MutS is a DNA mismatch repair protein, and the target here was a sequence from the Opitutae version, possibly a single domain of it. The site combined an exposed strand, a neighboring helix rich in charged residues, and a hydrophobic patch formed by the two.

The target sequence: MSDNPDDPIEFEINGELDLHTFRPQEVGELVPDYIGLCLEKEITRVRIIHGKGIGTLRETVHAILKKDGRVKDFYLADQTEGGWGATIAFLQKQ

The starting binder, a 126-residue nanobody: QVQLQESGGGLVQAGGSLRLSCAASGNTDSIGLMGWYRQAPGKERELVASILTRSITFYADSVKGRFTISRDNAKNTVYLQMNSLKPEDTAVYYCAAADRSYKTFYVSRPSTYDYWGQGTQVTVSS

Here is the predicted structure of the unmutated complex.
């Protein structure tokens, strides 16, 4: 059994959100909260990493982005932006 | 300046529950990350739980599944619900807060936190 209480925990507001480390049921609140944090820091381009898999997480992210008034537009990333495993969202303050 | 006031500590039997509260006053709009550290005799202060938003929370591995952190922004208060308490949870519990202007939060480093409460004792007997 490994007990390592000194493992560092850090969180950076840099416009990138990797959803692979979160449970799918957390995404509905997490994505809107992260958008708010980014806007507070004047970050208006956010890259959300959801993976390529069967697309369930992607569809959830797109539904969230579609209904959020702070999102101007979003699209699946192309090869230059990390491929179809991520979505790029452009934000605006309301 | 921000002032932090803890409450809710005390003596409890193993397996029991306690709820800690930390009320912030002063320039509370400047608060971003807020949470709890603990220090047992002879040990260094260690992270218990911290909260940045309702959905962005952090827990030490030793308390995951047993403790829940929450925040009431209207009251500028953070709560730590402590269930299934064990003797090894015995410590002084400190409320801490970091300025909201930071882009990177080193959540498990005490130096990240600009403001500290005076601490409240939690004692878990077997």
């Amino acid at each position: 059994m490994s007990d390592n209480p000194d493992d560092p925990i850090e969180f950076e507001i840099n416009g990138e959100l990797d959803l692979h480390t979160f449970r799918p049921q957390e995404v509905g609140e997490l994505v809107p909260d992260y958008i708010g944090l980014c806007l507070e820091k004047e970050i208006t381009r956010v890259r959300i990493i959801h993976g390529k898999g069967i697309g369930t997480l992607r569809e959830t992210v797109h539904a969230i982005l579609k209904k959020d008034g702070r999102v101007k537009d979003f699209y699946l990333a192309d090869q230059t932006e990390g491929g179809w495993g991520a979505t790029i969202a452009f934000l605006q303050k309301q | 300046q921000v002032q932090l006031q803890e409450s809710g500590g005390g003596l409890v039997q193993a397996g029991g529950s306690l709820r800690l509260s930390c009320a912030a006053s002063g320039n509370t709009d400047s608060i971003g990350l807020m949470g709890w550290y603990r220090q047992a005799p002879g040990k260094e202060r260690e992270l218990v739980a911290s909260i940045l938003t309702r959905s962005i929370t952090f827990y030490a591995d030793s308390v995951k599944g047993r403790f829940t952190i929450s925040r009431d922004n209207a009251k500028n208060t953070v709560y730590l619900q402590m269930n299934s308490l064990k003797p090894e949870d015995t410590a002084v519990y400190y409320c801490a807060a970091a300025d909201r202007s930071y882009k990177t939060f080193y959540v498990s480093r005490p130096s990240t936190y600009d403001y500290w409460g005076q601490g409240t004792q939690v004692t878990v007997s077997s």

Every structure and binding outcome here came from prediction, and none was measured. Residues are numbered sequentially along each chain, without an antibody numbering scheme.

The nanobody started out using two loops. In CDR2, Leu52, Ile56 and Phe58 covered the target's hydrophobic Ile9, Phe11, Leu30 and Leu37, while Thr53 and Ser55 hydrogen-bonded to the target's Asp33. CDR3 reached the target's Glu40 and Lys41, then ran along its strand, backbone to backbone. Each mutant was built on, and compared with, the best design so far, called the parent.

Leucine in place of Lys103 and tryptophan in place of Phe105, versus the parent: the predicted advantage went to the parent. Both positions kept their backbone hydrogen bonds, and the tryptophan added packing against the target's Phe11 and Ile13, but the binder's Leu52 lost touch with the target's Leu37. Extra bulk in one loop may have unsettled the other.

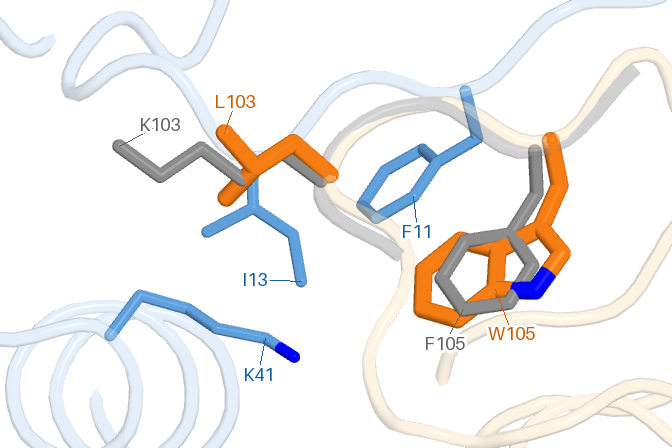
Leucine in place of Lys103 and tryptophan in place of Phe105 near target Phe11, Ile13 and Lys41, with old side chains gray, new ones orange and target residues blue. Only one of the repeated predictions is pictured each time, with dashes for its possible hydrogen bonds; the text goes by what most predictions agree on, which may be fewer bonds.

Predicted affinity for the mutant with phenylalanine in place of Tyr102 and glycine in place of Ser108 fell sharply. In the parent, Tyr102 had bonded through its backbone to the target's Lys41, and Ser108 to the backbone of the target's Ile9. The mutant had no reliable bound structure. Glycine removes the serine hydroxyl and loosens the chain, a plausible cost, though either mutation could have been responsible.

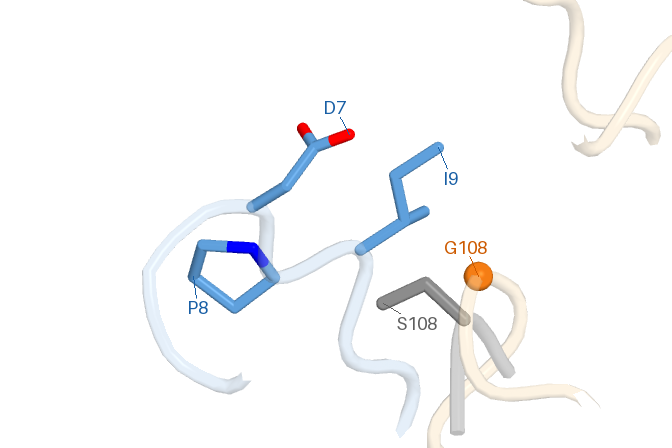
Glycine in place of Ser108, near target Asp7, Pro8 and Ile9.

As for isoleucine in place of Tyr106 and phenylalanine in place of Thr112, the nanobody ended up binding better in the prediction. Position 106 still leaned on the target's Glu10, and 112 had no lasting contact before or after. The binder's Asp61 no longer sat close to the target's Asp7, perhaps easing repulsion between negative charges, but the mutated residues' own contacts did not explain the gain. This mutant became the parent.

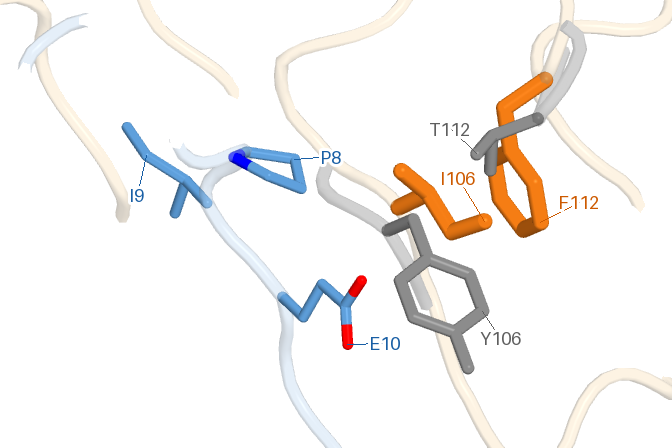
Isoleucine in place of Tyr106 and phenylalanine in place of Thr112, with target Pro8, Ile9 and Glu10.

With tryptophan in place of Ser55 and isoleucine in place of Phe105, the modelled interface became neither stronger nor weaker. Trp55 bonded to the target's Asp33 through its backbone, where serine had used its hydroxyl, and Ile105 added packing against the target's Phe11 and Ile13. Elsewhere, binder Thr104 gained a hydrogen bond to target Glu12, while binder Tyr102 lost its bond to Lys41. Gains and losses may have cancelled, and the parent stayed.

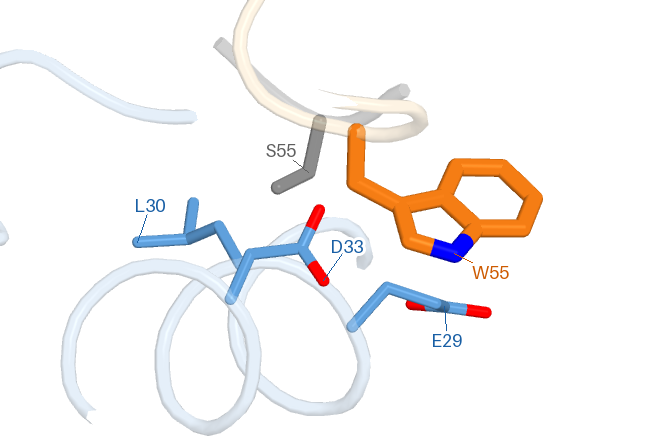
Tryptophan in place of Ser55, near target Glu29, Leu30 and Asp33.

The mutant with tryptophan in place of Ser101 and isoleucine in place of Val107 roughly maintained its computed affinity. Ser101's backbone had bonded to the target's Lys41, whereas tryptophan only grazed that residue and Glu40. Ile107, branched and hydrophobic like valine, kept both the backbone bond and the packing with the target's Ile9. Binder Arg54 gained a salt bridge to target Glu29, but binder Phe58 slipped off Ile9. Neither mutation was kept.

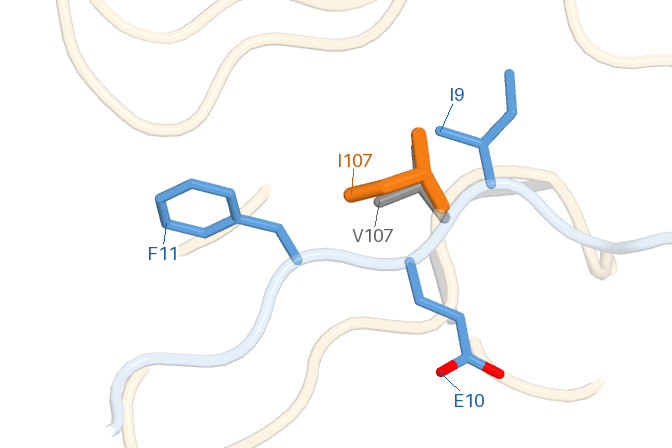
Isoleucine in place of Val107, near target Ile9, Glu10 and Phe11.

Tyrosine in place of Phe58 and arginine in place of Val107, set against the parent: the prediction favored the parent by a wide margin. Both original residues had rested on the target's Ile9, with Phe58 also touching its Phe11. The mutant could not be placed with confidence, possibly because a hydroxyl and a positive charge are costly to bury against such a greasy surface.

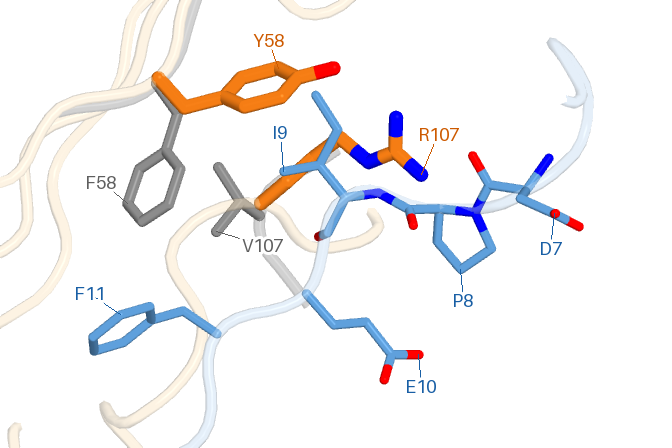
Tyrosine in place of Phe58 and arginine in place of Val107, overlaid on the parent's pose near target Asp7 through Phe11.

Expected affinity with threonine in place of Arg54 and lysine in place of Phe58 dropped steeply, and no convincing complex emerged. In the parent, Arg54 lay against the target's Glu29 and formed a salt bridge with its Asp33. The pair thus removed a positive charge from an acidic area and put one on the hydrophobic patch, and either move could have hurt.

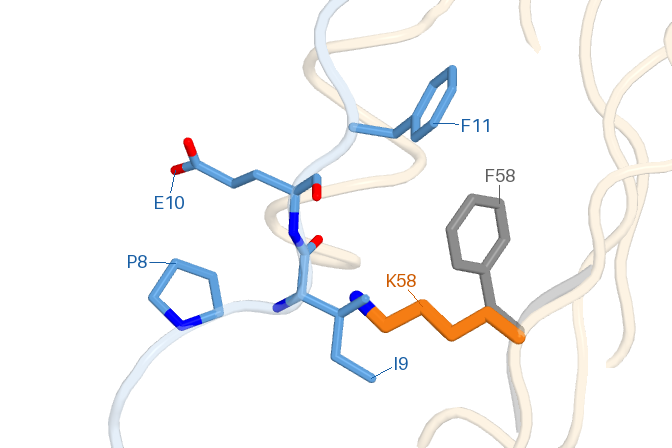
Lysine in place of Phe58, overlaid on the parent's pose near target Pro8 through Phe11.

As for alanine in place of Ile56 and histidine in place of Arg100, predicted binding ended up far worse, with no dependable pose. Ile56 had covered the target's Phe11 and Leu30, and Arg100 had formed a salt bridge with its Glu40. Alanine offers much less hydrophobic surface, and histidine is shorter than arginine and mostly neutral, so both loops may have lost some grip.

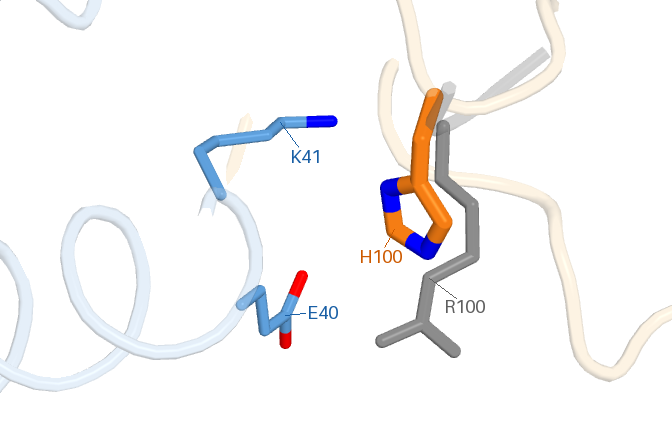
Histidine in place of Arg100, overlaid on the parent's pose near target Glu40 and Lys41.

With tyrosine in place of Phe58 and histidine in place of Arg100, the computed interface became much weaker. Packing against the target's Ile9 and Phe11 and the salt bridge to its Glu40 were both at stake, and the nanobody found no clear seat. Each mutation had already appeared in a large loss, but never alone, so the blame could not be divided.

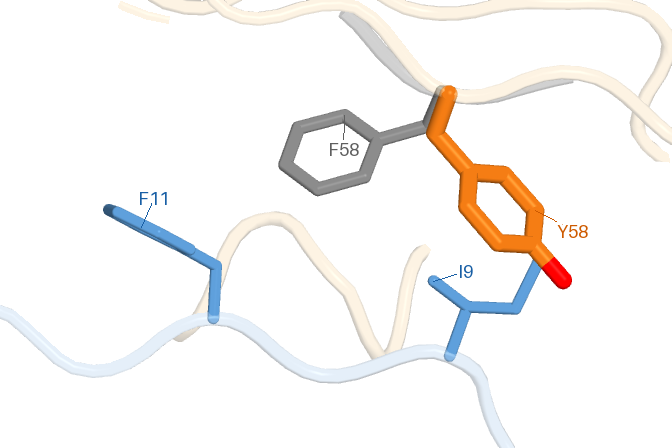
Tyrosine in place of Phe58, overlaid on the parent's pose near target Ile9 and Phe11.

For the mutant with isoleucine in place of Leu52 and methionine in place of Phe105, predicted affinity decreased. Ile52 still touched the target's Phe11 and Leu37, and Met105 kept the backbone bond to Phe11. Both swaps preserved hydrophobic character, and the unchanged contacts left the loss unexplained.

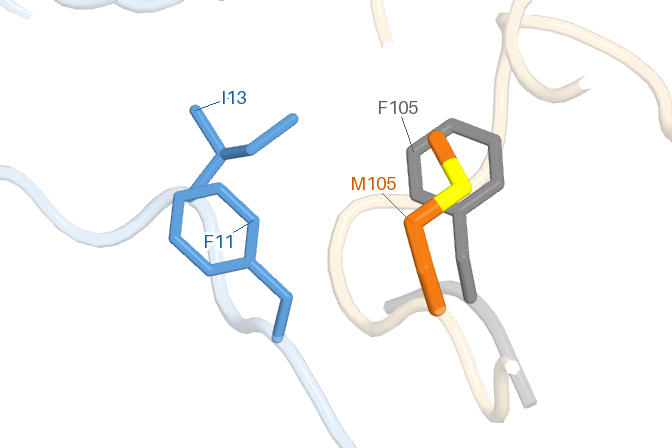
Methionine in place of Phe105, near target Phe11 and Ile13.

Lysine in place of Ser55 and tyrosine in place of Phe58, versus the parent: a large computed advantage to the parent. Ser55 had nestled against the target's Glu29 and Leu30 while bonding to its Asp33. Lysine might seem suited to those acids, yet no trustworthy complex formed. All three mutants carrying Tyr58 had now fared this way, suggesting that its hydroxyl was unwelcome beside the target's Ile9 and Phe11.

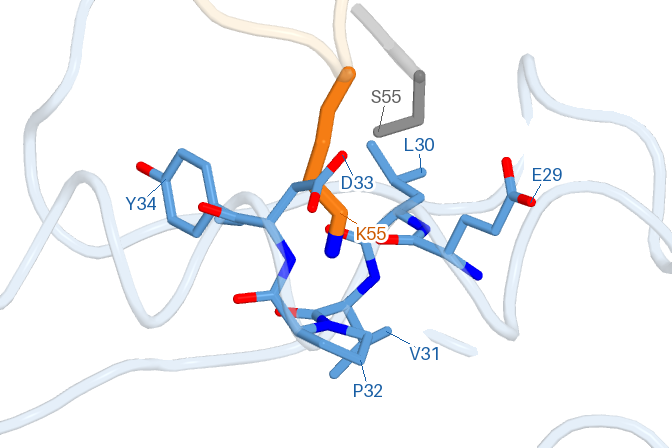
Lysine in place of Ser55, overlaid on the parent's pose near target Glu29 through Tyr34.

Predicted affinity with isoleucine in place of Ser55 and tyrosine in place of Phe105 went down. Ile55 touched the target's Glu26 and Leu30 but lacked serine's hydrogen bond to its Asp33, and binder Thr53 stopped packing against that aspartate. Tyr105 kept its backbone bond and reached the target's Ile13. A looser hold on Asp33 was one possible cause, though the tyrosine could also have contributed.

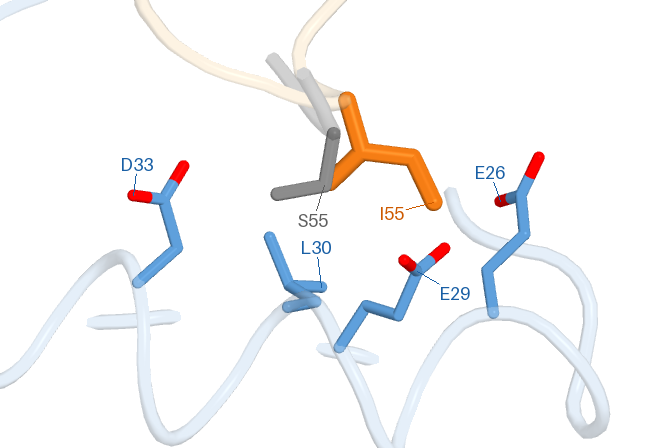
Isoleucine in place of Ser55, near target Glu26, Glu29, Leu30 and Asp33.

As for tyrosine in place of Ile106 and glycine in place of Val107, the nanobody was expected to bind far worse, and its position became uncertain. Tyrosine merely restored the starting residue beside the target's Glu10, making glycine the likelier culprit. It removed the side chain that had covered the target's Ile9, and its flexibility tends to destabilize paired strands.

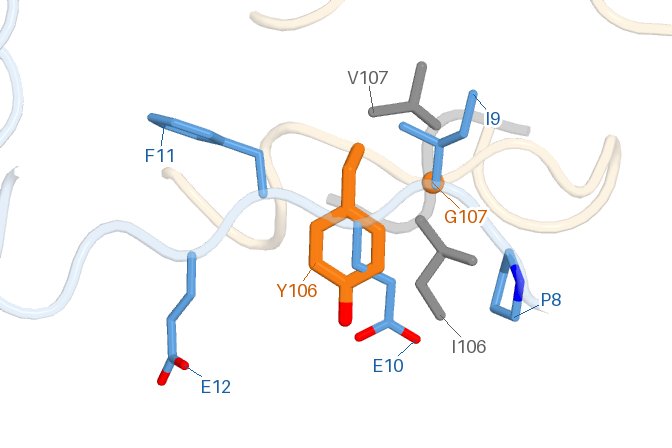
Tyrosine in place of Ile106 and glycine in place of Val107, overlaid on the parent's pose near target Pro8 through Glu12.

With asparagine in place of Tyr102 and valine in place of Lys103, the modelled interface stayed about as strong. Asn102 kept the bond to the target's Lys41, and Val103 still bonded to its Ile13 and lay against Lys41. These hydrogen bonds used the binder's backbone, which may be why these particular side chains could stand in. The parent was retained.

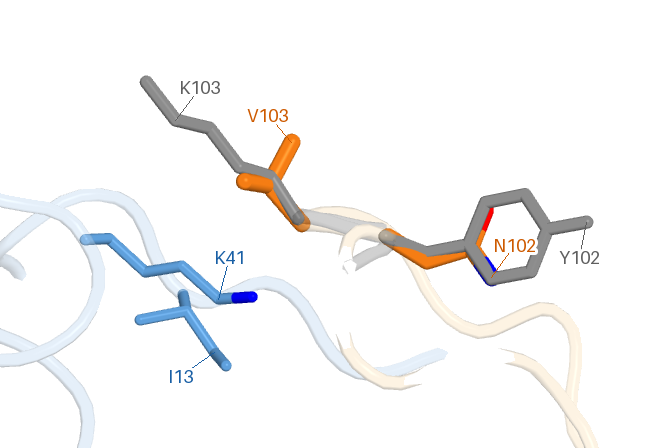
Asparagine in place of Tyr102 and valine in place of Lys103, near target Ile13 and Lys41.

For the mutant with tryptophan in place of Ile56 and phenylalanine in place of Ile106, computed affinity increased. Trp56 kept isoleucine's contacts with the target's Phe11 and Leu30, extended to its Leu17 and Tyr34, and hydrogen-bonded to the backbone of Leu30. A broad ring system with an NH donor seemed well matched to a hydrophobic surface with a backbone carbonyl in reach.

Next door, binder Ser55 gained hydrogen bonds to the target's Glu29 and Asp33, while Phe106 simply continued to rest on its Glu10. The contacts pointed toward the tryptophan, although neither mutation was tested alone. Both went into the new parent.

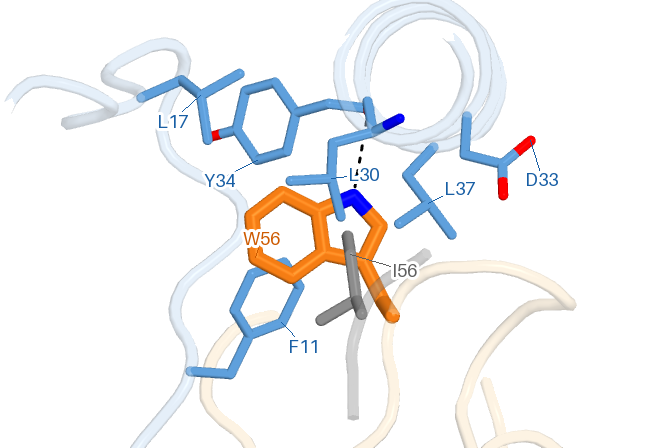
Tryptophan in place of Ile56, among target Phe11, Leu17, Leu30, Asp33, Tyr34 and Leu37.

Phenylalanine in place of Lys103 and tyrosine in place of Phe105, against this new parent: the prediction strongly favored the parent. The original residues had paired with the target's backbone at Ile13 and Phe11 and packed against its Lys41 and Ile13. The mutant gave no credible bound arrangement, perhaps because a new ring and an added hydroxyl crowded that pairing.

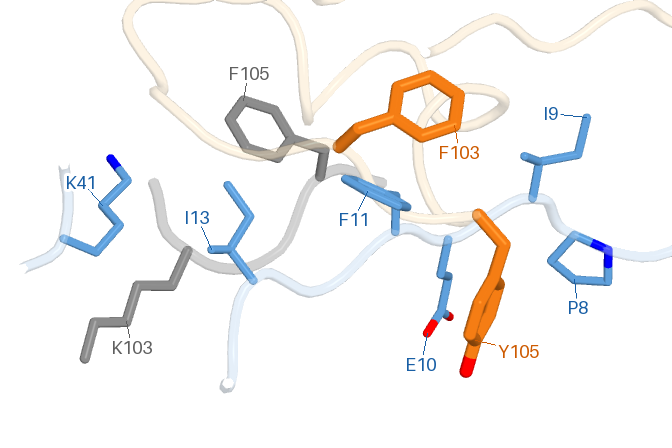
Phenylalanine in place of Lys103 and tyrosine in place of Phe105, overlaid on the parent's pose near target Phe11, Ile13 and Lys41.

Predicted affinity with arginine in place of Tyr102 and tyrosine in place of Phe105 went far down. Yet the two positions kept their contacts with the target's Lys41, Phe11 and Ile13, and binder Arg109 even gained a salt bridge to target Glu10. The contacts did not account for the drop, though every mutant carrying Tyr105 had lost ground.

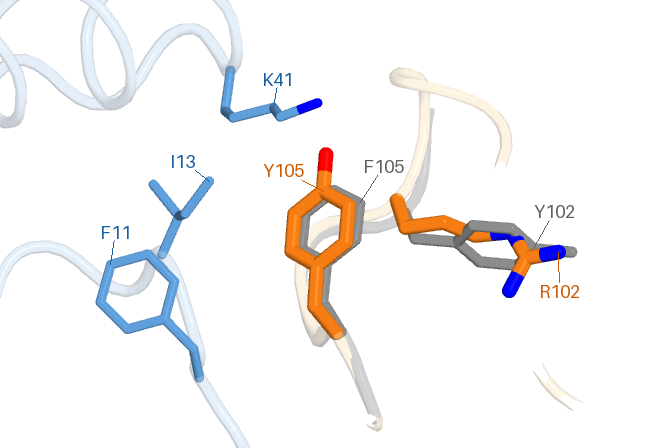
Arginine in place of Tyr102 and tyrosine in place of Phe105, near target Phe11, Ile13 and Lys41.

As for arginine in place of Tyr102 and phenylalanine in place of Lys103, modelled binding ended up much worse, with no settled pose. These positions had held the target's Lys41 and Ile13, and had earlier accepted the smaller asparagine and valine. A long, positive side chain at 102 may have been repelled by Lys41, or a ring at 103 may have lacked room.

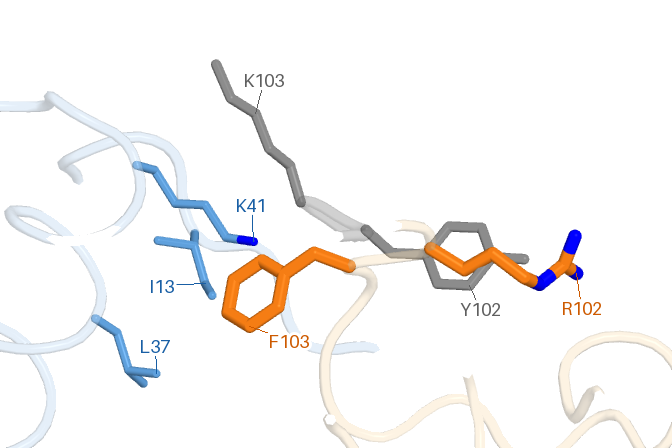
Arginine in place of Tyr102 and phenylalanine in place of Lys103, overlaid on the parent's pose near target Ile13, Leu37 and Lys41.

With tyrosine in place of Arg100 and proline in place of Tyr102, the predicted interface became far weaker, and the nanobody could not be reliably positioned. Tyrosine cannot reproduce arginine's salt bridge to the target's Glu40. Proline restricts the backbone, and may have distorted the stretch through which both positions had bonded to the target's Lys41.

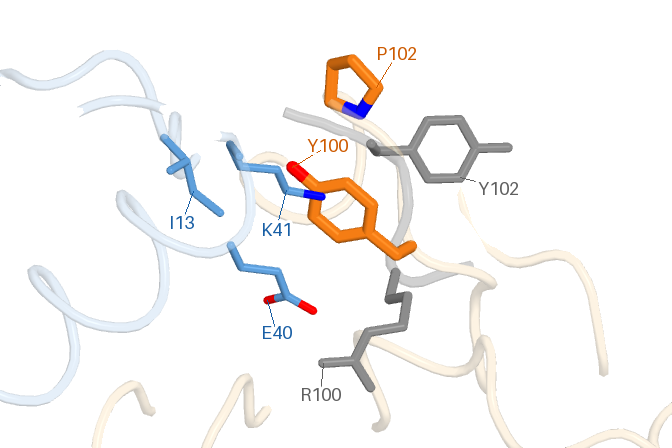
Tyrosine in place of Arg100 and proline in place of Tyr102, overlaid on the parent's pose near target Ile13, Glu40 and Lys41.

The best design overall differed from the start by tryptophan in place of Ile56, phenylalanine in place of Tyr106 and phenylalanine in place of Thr112. It was predicted to bind far better than the starting nanobody, with moderate confidence in the modelled interface.

Its sequence: QVQLQESGGGLVQAGGSLRLSCAASGNTDSIGLMGWYRQAPGKERELVASILTRSWTFYADSVKGRFTISRDNAKNTVYLQMNSLKPEDTAVYYCAAADRSYKTFFVSRPSFYDYWGQGTQVTVSS

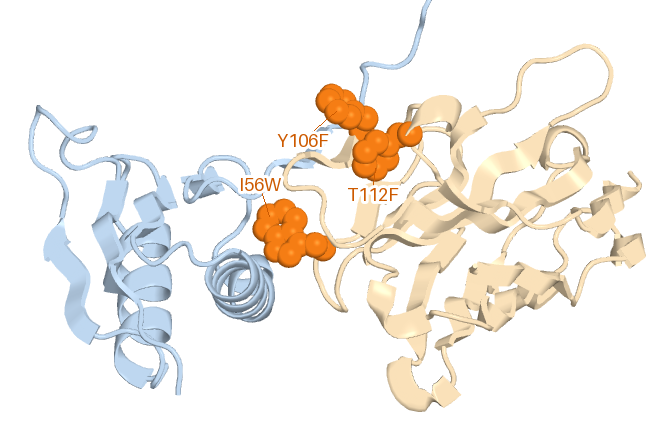
The whole final complex, with the target pale blue, the binder pale orange and the side chains that differ from the start as orange spheres.

Against this target, the predictions favored a CDR2 that covered the hydrophobic patch while holding the helix with hydrogen bonds. That meant tryptophan at 56 against the target's Phe11, Leu17, Leu30 and Tyr34, flanked by leucine at 52 and phenylalanine at 58, with the small hydroxyl side chains of Thr53 and Ser55 bonding to the target's Asp33.

In CDR3, they favored backbone pairing of positions 103, 105 and 107 with the target's Ile13, Phe11 and Ile9. Lysine or valine served at 103, phenylalanine or isoleucine at 105, and valine or isoleucine at 107. Arg100 supplied the charge opposite the target's Glu40, the backbone of 100 to 102 held its Lys41, and Ser108 bonded to its Ile9. Both improvements included a nonpolar residue at 106, while the role of Phe112 remained unclear.

Because the mutations came in pairs, the things to avoid are inferences. The predictions went against binders with polar or charged groups at 58, alanine at 56, a replacement for Arg100, arginine or proline at 102, phenylalanine at 103, tyrosine at 105, arginine at 107, or glycine at 107 or 108.